# Designing a minibinder against a Deinococcus cyclophilin-like protein

The target is a cyclophilin-like domain-containing protein from Deinococcus, possibly just one domain of it: MRRAPYALAALLLGSVSATTAPTLTLAQQAQRAQVIVRATLGTPLQVTEEGVGYTVVPLKVTETLAGDAAQLPQNQGGPALYFLSGAEGLPTFQAGQDAMLLLYTGRLDSPLVGYNQGVYVQVNGQLTSGTLKTMDALRSAIVAARGQR

The starting design is a 64-residue minibinder: DDDDYKRLIVVYRDEDGNQKALLIEAEESDDLTVTKKSDTEATVRFNGKTYPFKKVIFFSLEVY

The site consists mostly of target loops, including Thr19 to Pro22, Ser85 to Ala87, Arg107 to Asp109, and Tyr115, with strand residues such as Val52 and Leu84 alongside. The starting binder meets it mainly through its first two strands. Plausible as they may seem, all structures and binding effects here are computed, and none is measured.

Each design is built from the running best and compared with it. Replacements always refer to binder residues.

## The second strand and its neighbours

Let's talk about leucine 23 to tyrosine with phenylalanine 58 to aspartate. The pair is predicted to hurt binding, and the starting design remains the running best. Leu23 rests against target Thr19, Ala87, Leu90, Asp109 and Tyr115. Tyrosine preserves the backbone hydrogen bonds but packs only against Thr19 and Tyr115, while Asp58 merely grazes the target. The binder shifts and its Ala21 loses a backbone bond to target Gly86, perhaps because the larger ring fits poorly.

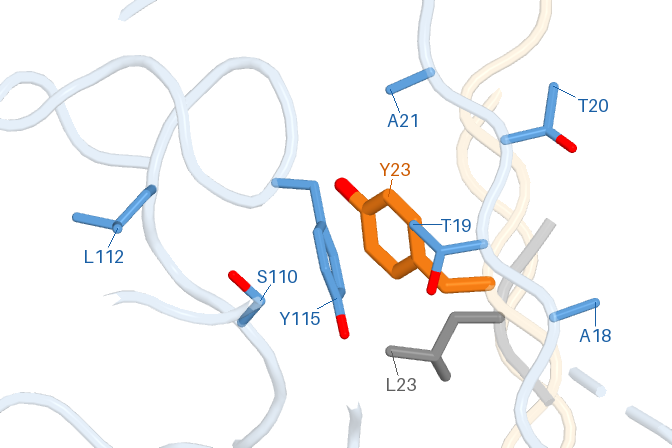
Leucine 23 to tyrosine near target Thr19, Thr20 and Tyr115, with the old side chain gray, the new one orange and target residues blue. The close-ups each come from a single predicted structure, whose polar contacts are dashed; the text goes by what most predictions agree on, which may be fewer bonds.

When you put arginine 7 to alanine, glutamine 19 to threonine, leucine 23 to tyrosine and threonine 50 to leucine into the binder, predicted affinity falls sharply. No reliable complex emerges. Alanine cannot make Arg7's salt bridge to target Asp109, and threonine may be too short for Gln19's hydrogen bonds to the backbone of target Gly53 and Ser85.

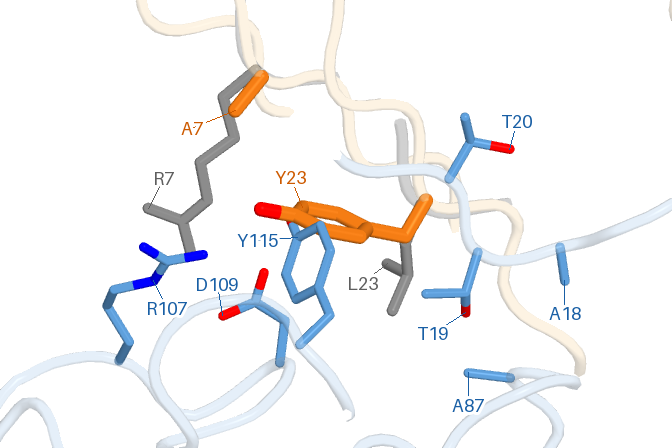
Leucine 23 to tyrosine and arginine 7 to alanine, overlaid on the earlier pose near target Asp109 and Tyr115.

A check of lysine 20 to arginine with phenylalanine 46 to histidine shows predicted affinity going down. Position 20 only brushes the target either way, but histidine gives up Phe46's contact with target Thr20. The binder moves, and its Leu23 loses backbone bonds to target Ala18 and Thr20. Weaker pairing along the strand edge may explain the drop.

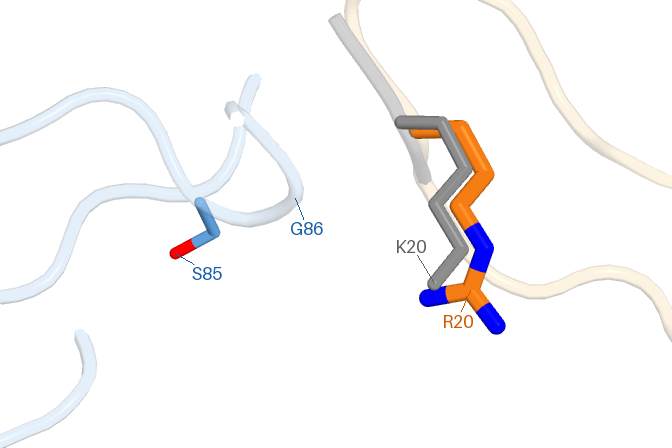
Lysine 20 to arginine beside target Ser85 and Gly86.

## Around target Asp109 and the amino-terminal segment

As for arginine 7 to leucine with lysine 20 to tyrosine, predicted binding suffers badly, and the binder finds no convincing placement. Leucine relieves Arg7's closeness to the positive target Arg107, but it also forfeits the salt bridge to target Asp109. That attraction may matter more than the repulsion, though Tyr20 could share the blame.

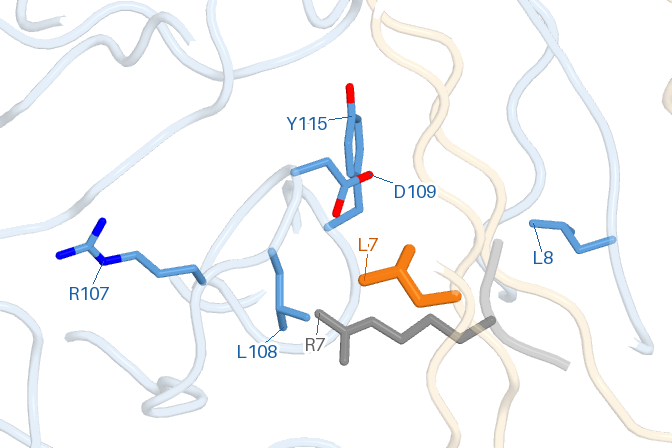
Arginine 7 to leucine near target Arg107, Leu108 and Asp109.

Consider isoleucine 9 to serine, glutamate 27 to tyrosine, serine 60 to lysine and glutamate 62 to arginine. Together they help predicted binding and give a new running best. Where Ile9 only pressed against target Asp109, serine hydrogen-bonds to it, a natural match for a carboxylate. Tyr27 keeps glutamate's contact with target Pro22 and adds target Arg3, Ala4 and Tyr6.

On the sixth strand, two previously idle positions engage: Lys60 lies against target Leu108, and Arg62 forms a salt bridge with target Asp109. The credit cannot be divided among these replacements.

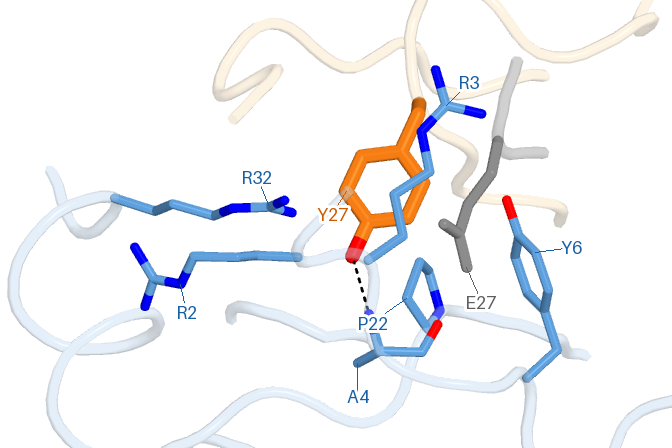
Glutamate 27 to tyrosine among target Arg3, Ala4, Tyr6 and Pro22.

With tyrosine 12 to aspartate, isoleucine 24 to threonine, serine 29 to alanine and tyrosine 51 to glutamate, predicted affinity plunges and the binding mode becomes uncertain. In the running best, these residues touch target Ser17, Thr20, Arg3 and Leu13, respectively. Trading large nonpolar surfaces for polar or charged ones could weaken both the interface and the binder's fold.

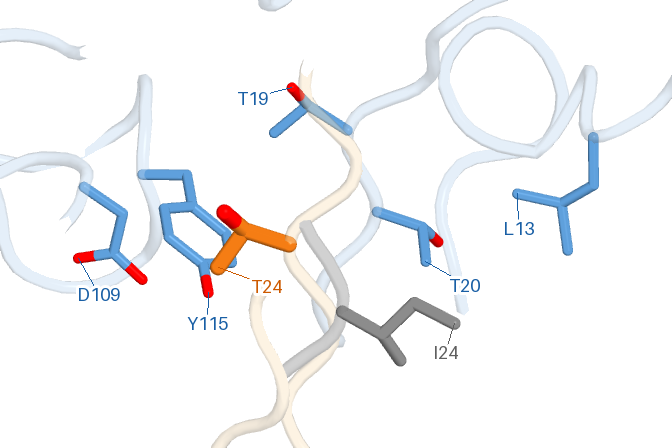
Isoleucine 24 to threonine, overlaid on the earlier pose near target Thr19 and Thr20.

Screening leucine 23 to phenylalanine with isoleucine 24 to leucine reveals a large fall in predicted affinity. Leu24 keeps isoleucine's contact with target Thr20. Phe23, however, loses leucine's contacts with target Ala87 and Leu90 and its backbone bond to target Ala18, leaning toward target Thr20 and Ala21 instead. As with tyrosine, a rigid ring may displace the strand.

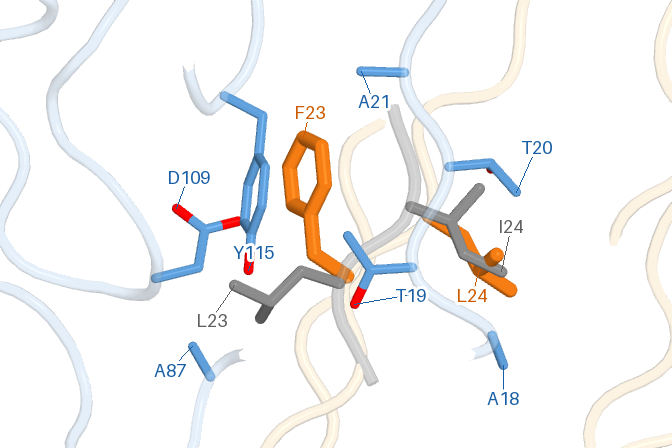
Leucine 23 to phenylalanine and isoleucine 24 to leucine near target Thr20, Ala87 and Tyr115.

In the case of leucine 8 to valine, alanine 21 to serine, tyrosine 27 to glutamine and phenylalanine 46 to leucine, predicted binding suffers greatly. No dependable arrangement is found. Binder Ala21 sits against target Ala87, where a hydroxyl may be unwelcome. The design also removes the rings of Tyr27 and Phe46, both of which contact target Tyr6.

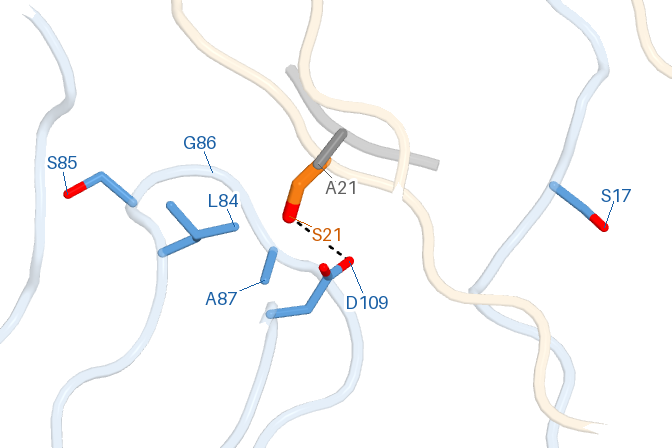
Alanine 21 to serine near target Gly86 and Ala87.

## The target loop from Thr19 to Pro22

Take glutamate 25 to methionine with serine 29 to aspartate. The pair is predicted to help binding and becomes the running best. Glu25 had a backbone bond to target Thr20 and a salt bridge to target Arg32. Met25 gives up both and lies along target Thr19 to Pro22, an uncharged stretch that plausibly suits a flexible, nonpolar chain. Asp29 drops serine's hydrogen bond to target Arg3. The binder resettles, with its Arg7 now bonding to the backbone of target Thr20.

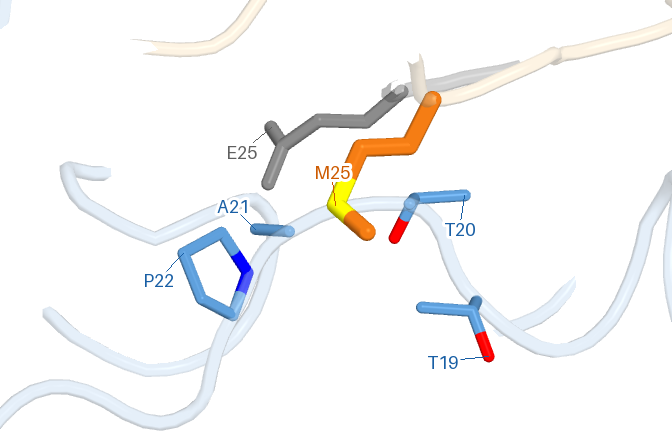
Glutamate 25 to methionine along target Thr19 to Pro22, with the old binder overlaid on the new pose.

Introduce methionine 25 to glutamate and lysine 36 to isoleucine, and predicted affinity falls steeply, leaving no trustworthy complex. Lys36 has no lasting target contact, so the loss of methionine's packing is the more obvious suspect. Yet earlier designs docked with Glu25, so Ile36 or the Asp29 background may contribute.

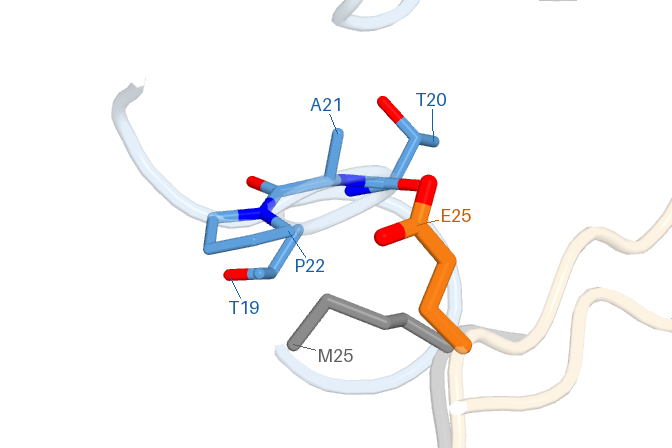
Methionine 25 to glutamate, overlaid on the earlier pose beside target Thr19 to Pro22.

## Across the binder's sheet

Testing valine 11 to alanine, alanine 21 to proline, phenylalanine 58 to lysine and arginine 62 to glutamate sends predicted affinity far down. Ala11 still touches target Leu84. Proline has no amide hydrogen, and binder Ala21's backbone bond to target Gly86 disappears. Glu62 abandons arginine's packing against target Tyr104 and Leu108. New salt bridges, from Lys58 to target Glu50 and from Glu62 to target Arg107, apparently fail to compensate.

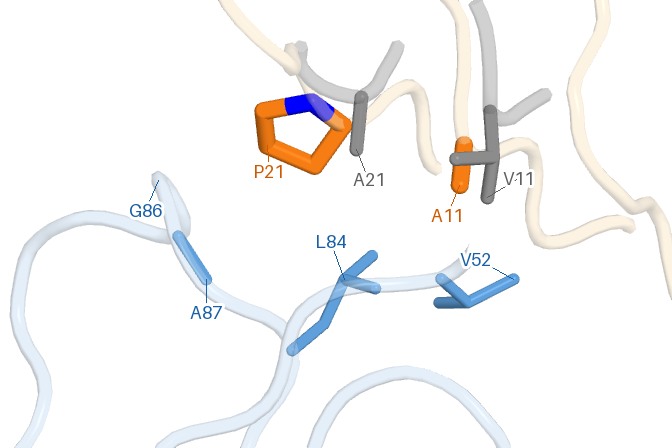
Alanine 21 to proline and valine 11 to alanine near target Leu84, Gly86 and Ala87.

Turning to leucine 23 to tyrosine, methionine 25 to valine, lysine 60 to serine and arginine 62 to serine, predicted binding is much worse, with no credible docking. The shorter side chains probably cannot reach as Met25 does along target Thr19 to Pro22, or as Lys60 and Arg62 do to target Leu108.

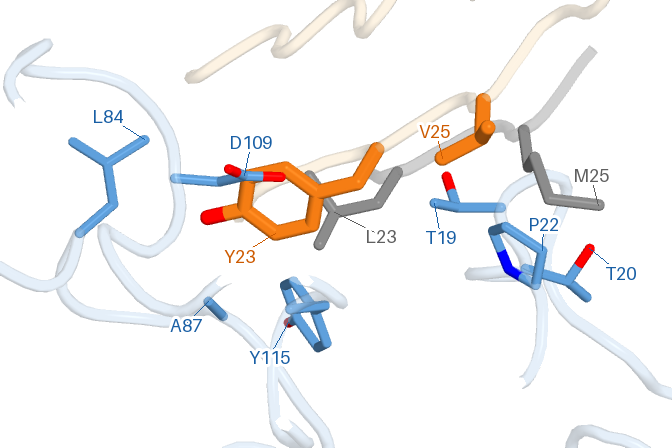
Leucine 23 to tyrosine and methionine 25 to valine near target Thr20, Pro22 and Tyr115.

Now look at leucine 23 to tyrosine with isoleucine 57 to leucine. This hurts predicted binding severely, and the binder's placement is unresolved. Ile57 only skims target Gly51 and Val52, whereas Leu23 nestles among target Thr20, Asp109 and Tyr115. Tyrosine's bulk is therefore the likelier problem.

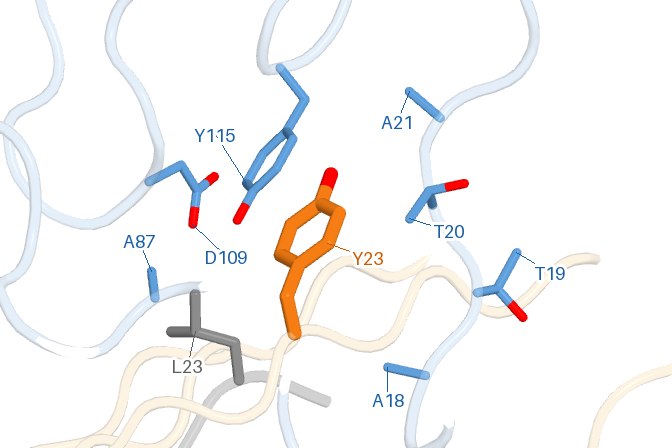
Leucine 23 to tyrosine near target Thr20, Asp109 and Tyr115.

When arginine 7 to tyrosine and lysine 20 to serine go into the binder, predicted affinity drops heavily, and no firm pose results. Lys20 hardly meets the target, but Arg7 links target Thr20, Tyr115 and Asp109. Like alanine and leucine, tyrosine lacks the charge for a salt bridge, which plausibly connects these losses.

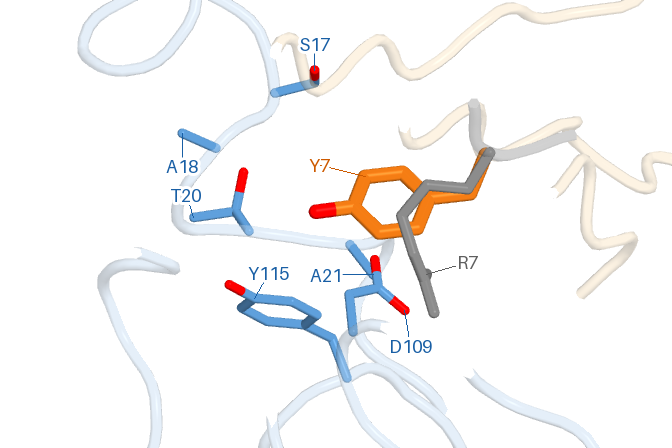
Arginine 7 to tyrosine near target Thr20, Asp109 and Tyr115.

The assessment of aspartate 4 to glutamate, glutamine 19 to glutamate, leucine 23 to arginine and isoleucine 24 to proline puts predicted affinity far lower, without a reliable complex. Gln19 hydrogen-bonds to the backbone of target Gly53 and Ser85, and glutamate cannot donate such bonds. Arg23 also brings charge into a packed spot, while Pro24 may distort the second strand.

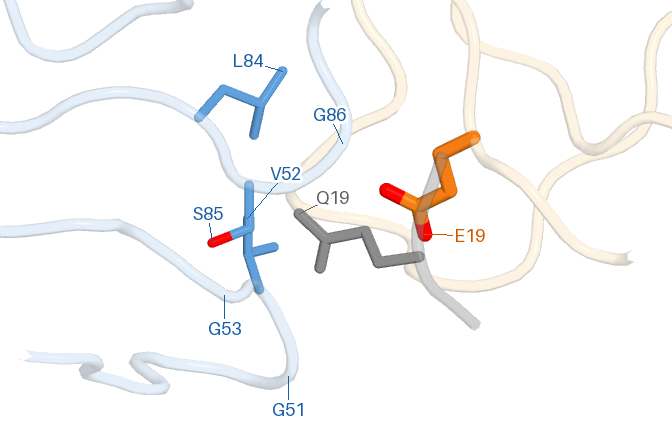
Glutamine 19 to glutamate, overlaid on the earlier pose near target Gly53 and Ser85.

## The patch around target Leu84 and Leu108

On the matter of valine 11 to alanine with arginine 62 to glutamate, predicted binding suffers greatly. Ala11 retains valine's contact with target Leu84. Arg62 lay against target Tyr104 and Leu108, but the shorter glutamate only just reaches Leu108, and its charge may sit poorly near target Asp109. The binder shifts, and its Arg7 loses the hydrogen bond to target Thr20.

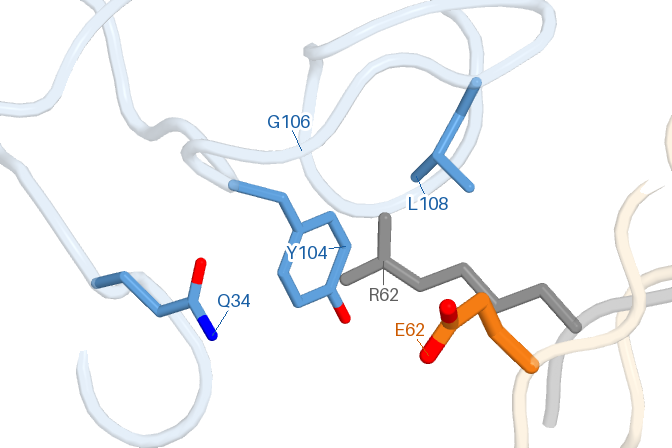
Arginine 62 to glutamate near target Tyr104 and Leu108.

Let's talk about valine 11 to alanine with leucine 22 to methionine. The pair helps predicted binding and is carried forward as the running best. Ala11 again touches target Leu84, and binder Phe58 joins it, perhaps using the room valine vacates. Met22 loses leucine's contact with target Val16, and binder Ala21 loses its backbone bond to target Gly86, so the contacts do not fully explain the gain. Since Ala11 is tolerated here, Glu62 is the likelier cause of the preceding loss.

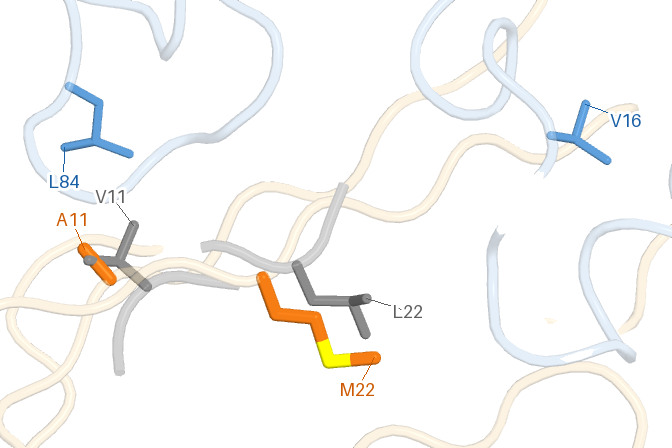
Leucine 22 to methionine and valine 11 to alanine, with target Val16 and Leu84.

When you put leucine 23 to tyrosine and isoleucine 57 to leucine into this updated binder, predicted affinity falls. Position 57 stays marginal. Tyr23 keeps leucine's partners and adds hydrogen bonds to the backbone of target Thr19 and Ala21, but binder Arg7 loses its hold on target Thr20. The ring's gains seem to come at its neighbours' expense.

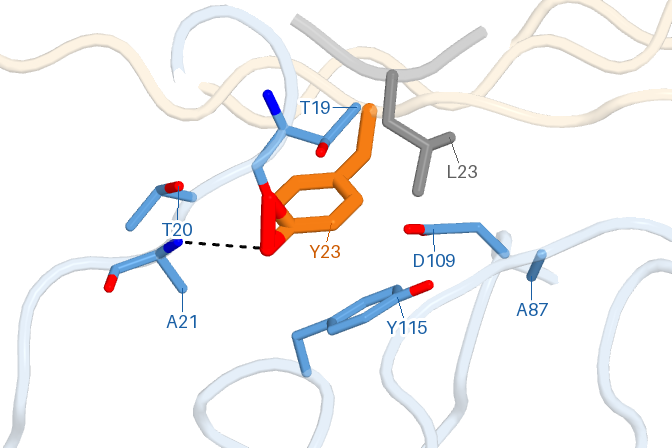
Leucine 23 to tyrosine near target Thr19, Ala21 and Tyr115.

## The whole interface

The overall best is the design that introduces Ala11 with Met22, while retaining Ser9, Met25, Tyr27, Asp29, Lys60 and Arg62. Its interface is confidently modelled, and it is predicted to bind far better than the start.

Its sequence is: DDDDYKRLSVAYRDEDGNQKAMLIMAYEDDDLTVTKKSDTEATVRFNGKTYPFKKVIFFKLRVY

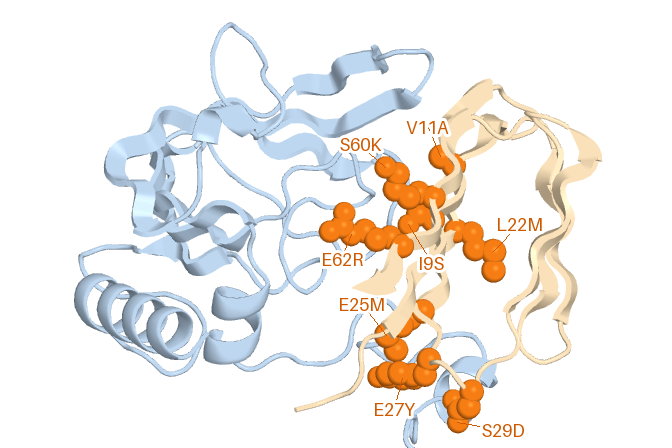
The final complex, with the target pale blue, the binder pale orange and side chains that differ from the start as orange spheres.

Because replacements come in groups, the preferences at single positions are inferences. Around target Asp109, the predictions favor a positive arginine at binder position 7, a small hydrogen-bonding serine at 9 and a nonpolar leucine at 23. Along the binder's second strand, they favor glutamine at 19 to bond with the target backbone, a small alanine at 21 and a flexible methionine at 25, followed by tyrosine at 27 in the loop. Binder Ala11 and Phe58 cover target Leu84, while the long, positive Lys60 and Arg62 reach target Leu108.

The predictions disfavor removing the charge at binder position 7, placing aromatic rings at 23, putting proline in the second strand and using glutamate at 19 or 62. They also caution against adding a hydrogen bond or salt bridge at the cost of the surrounding fit.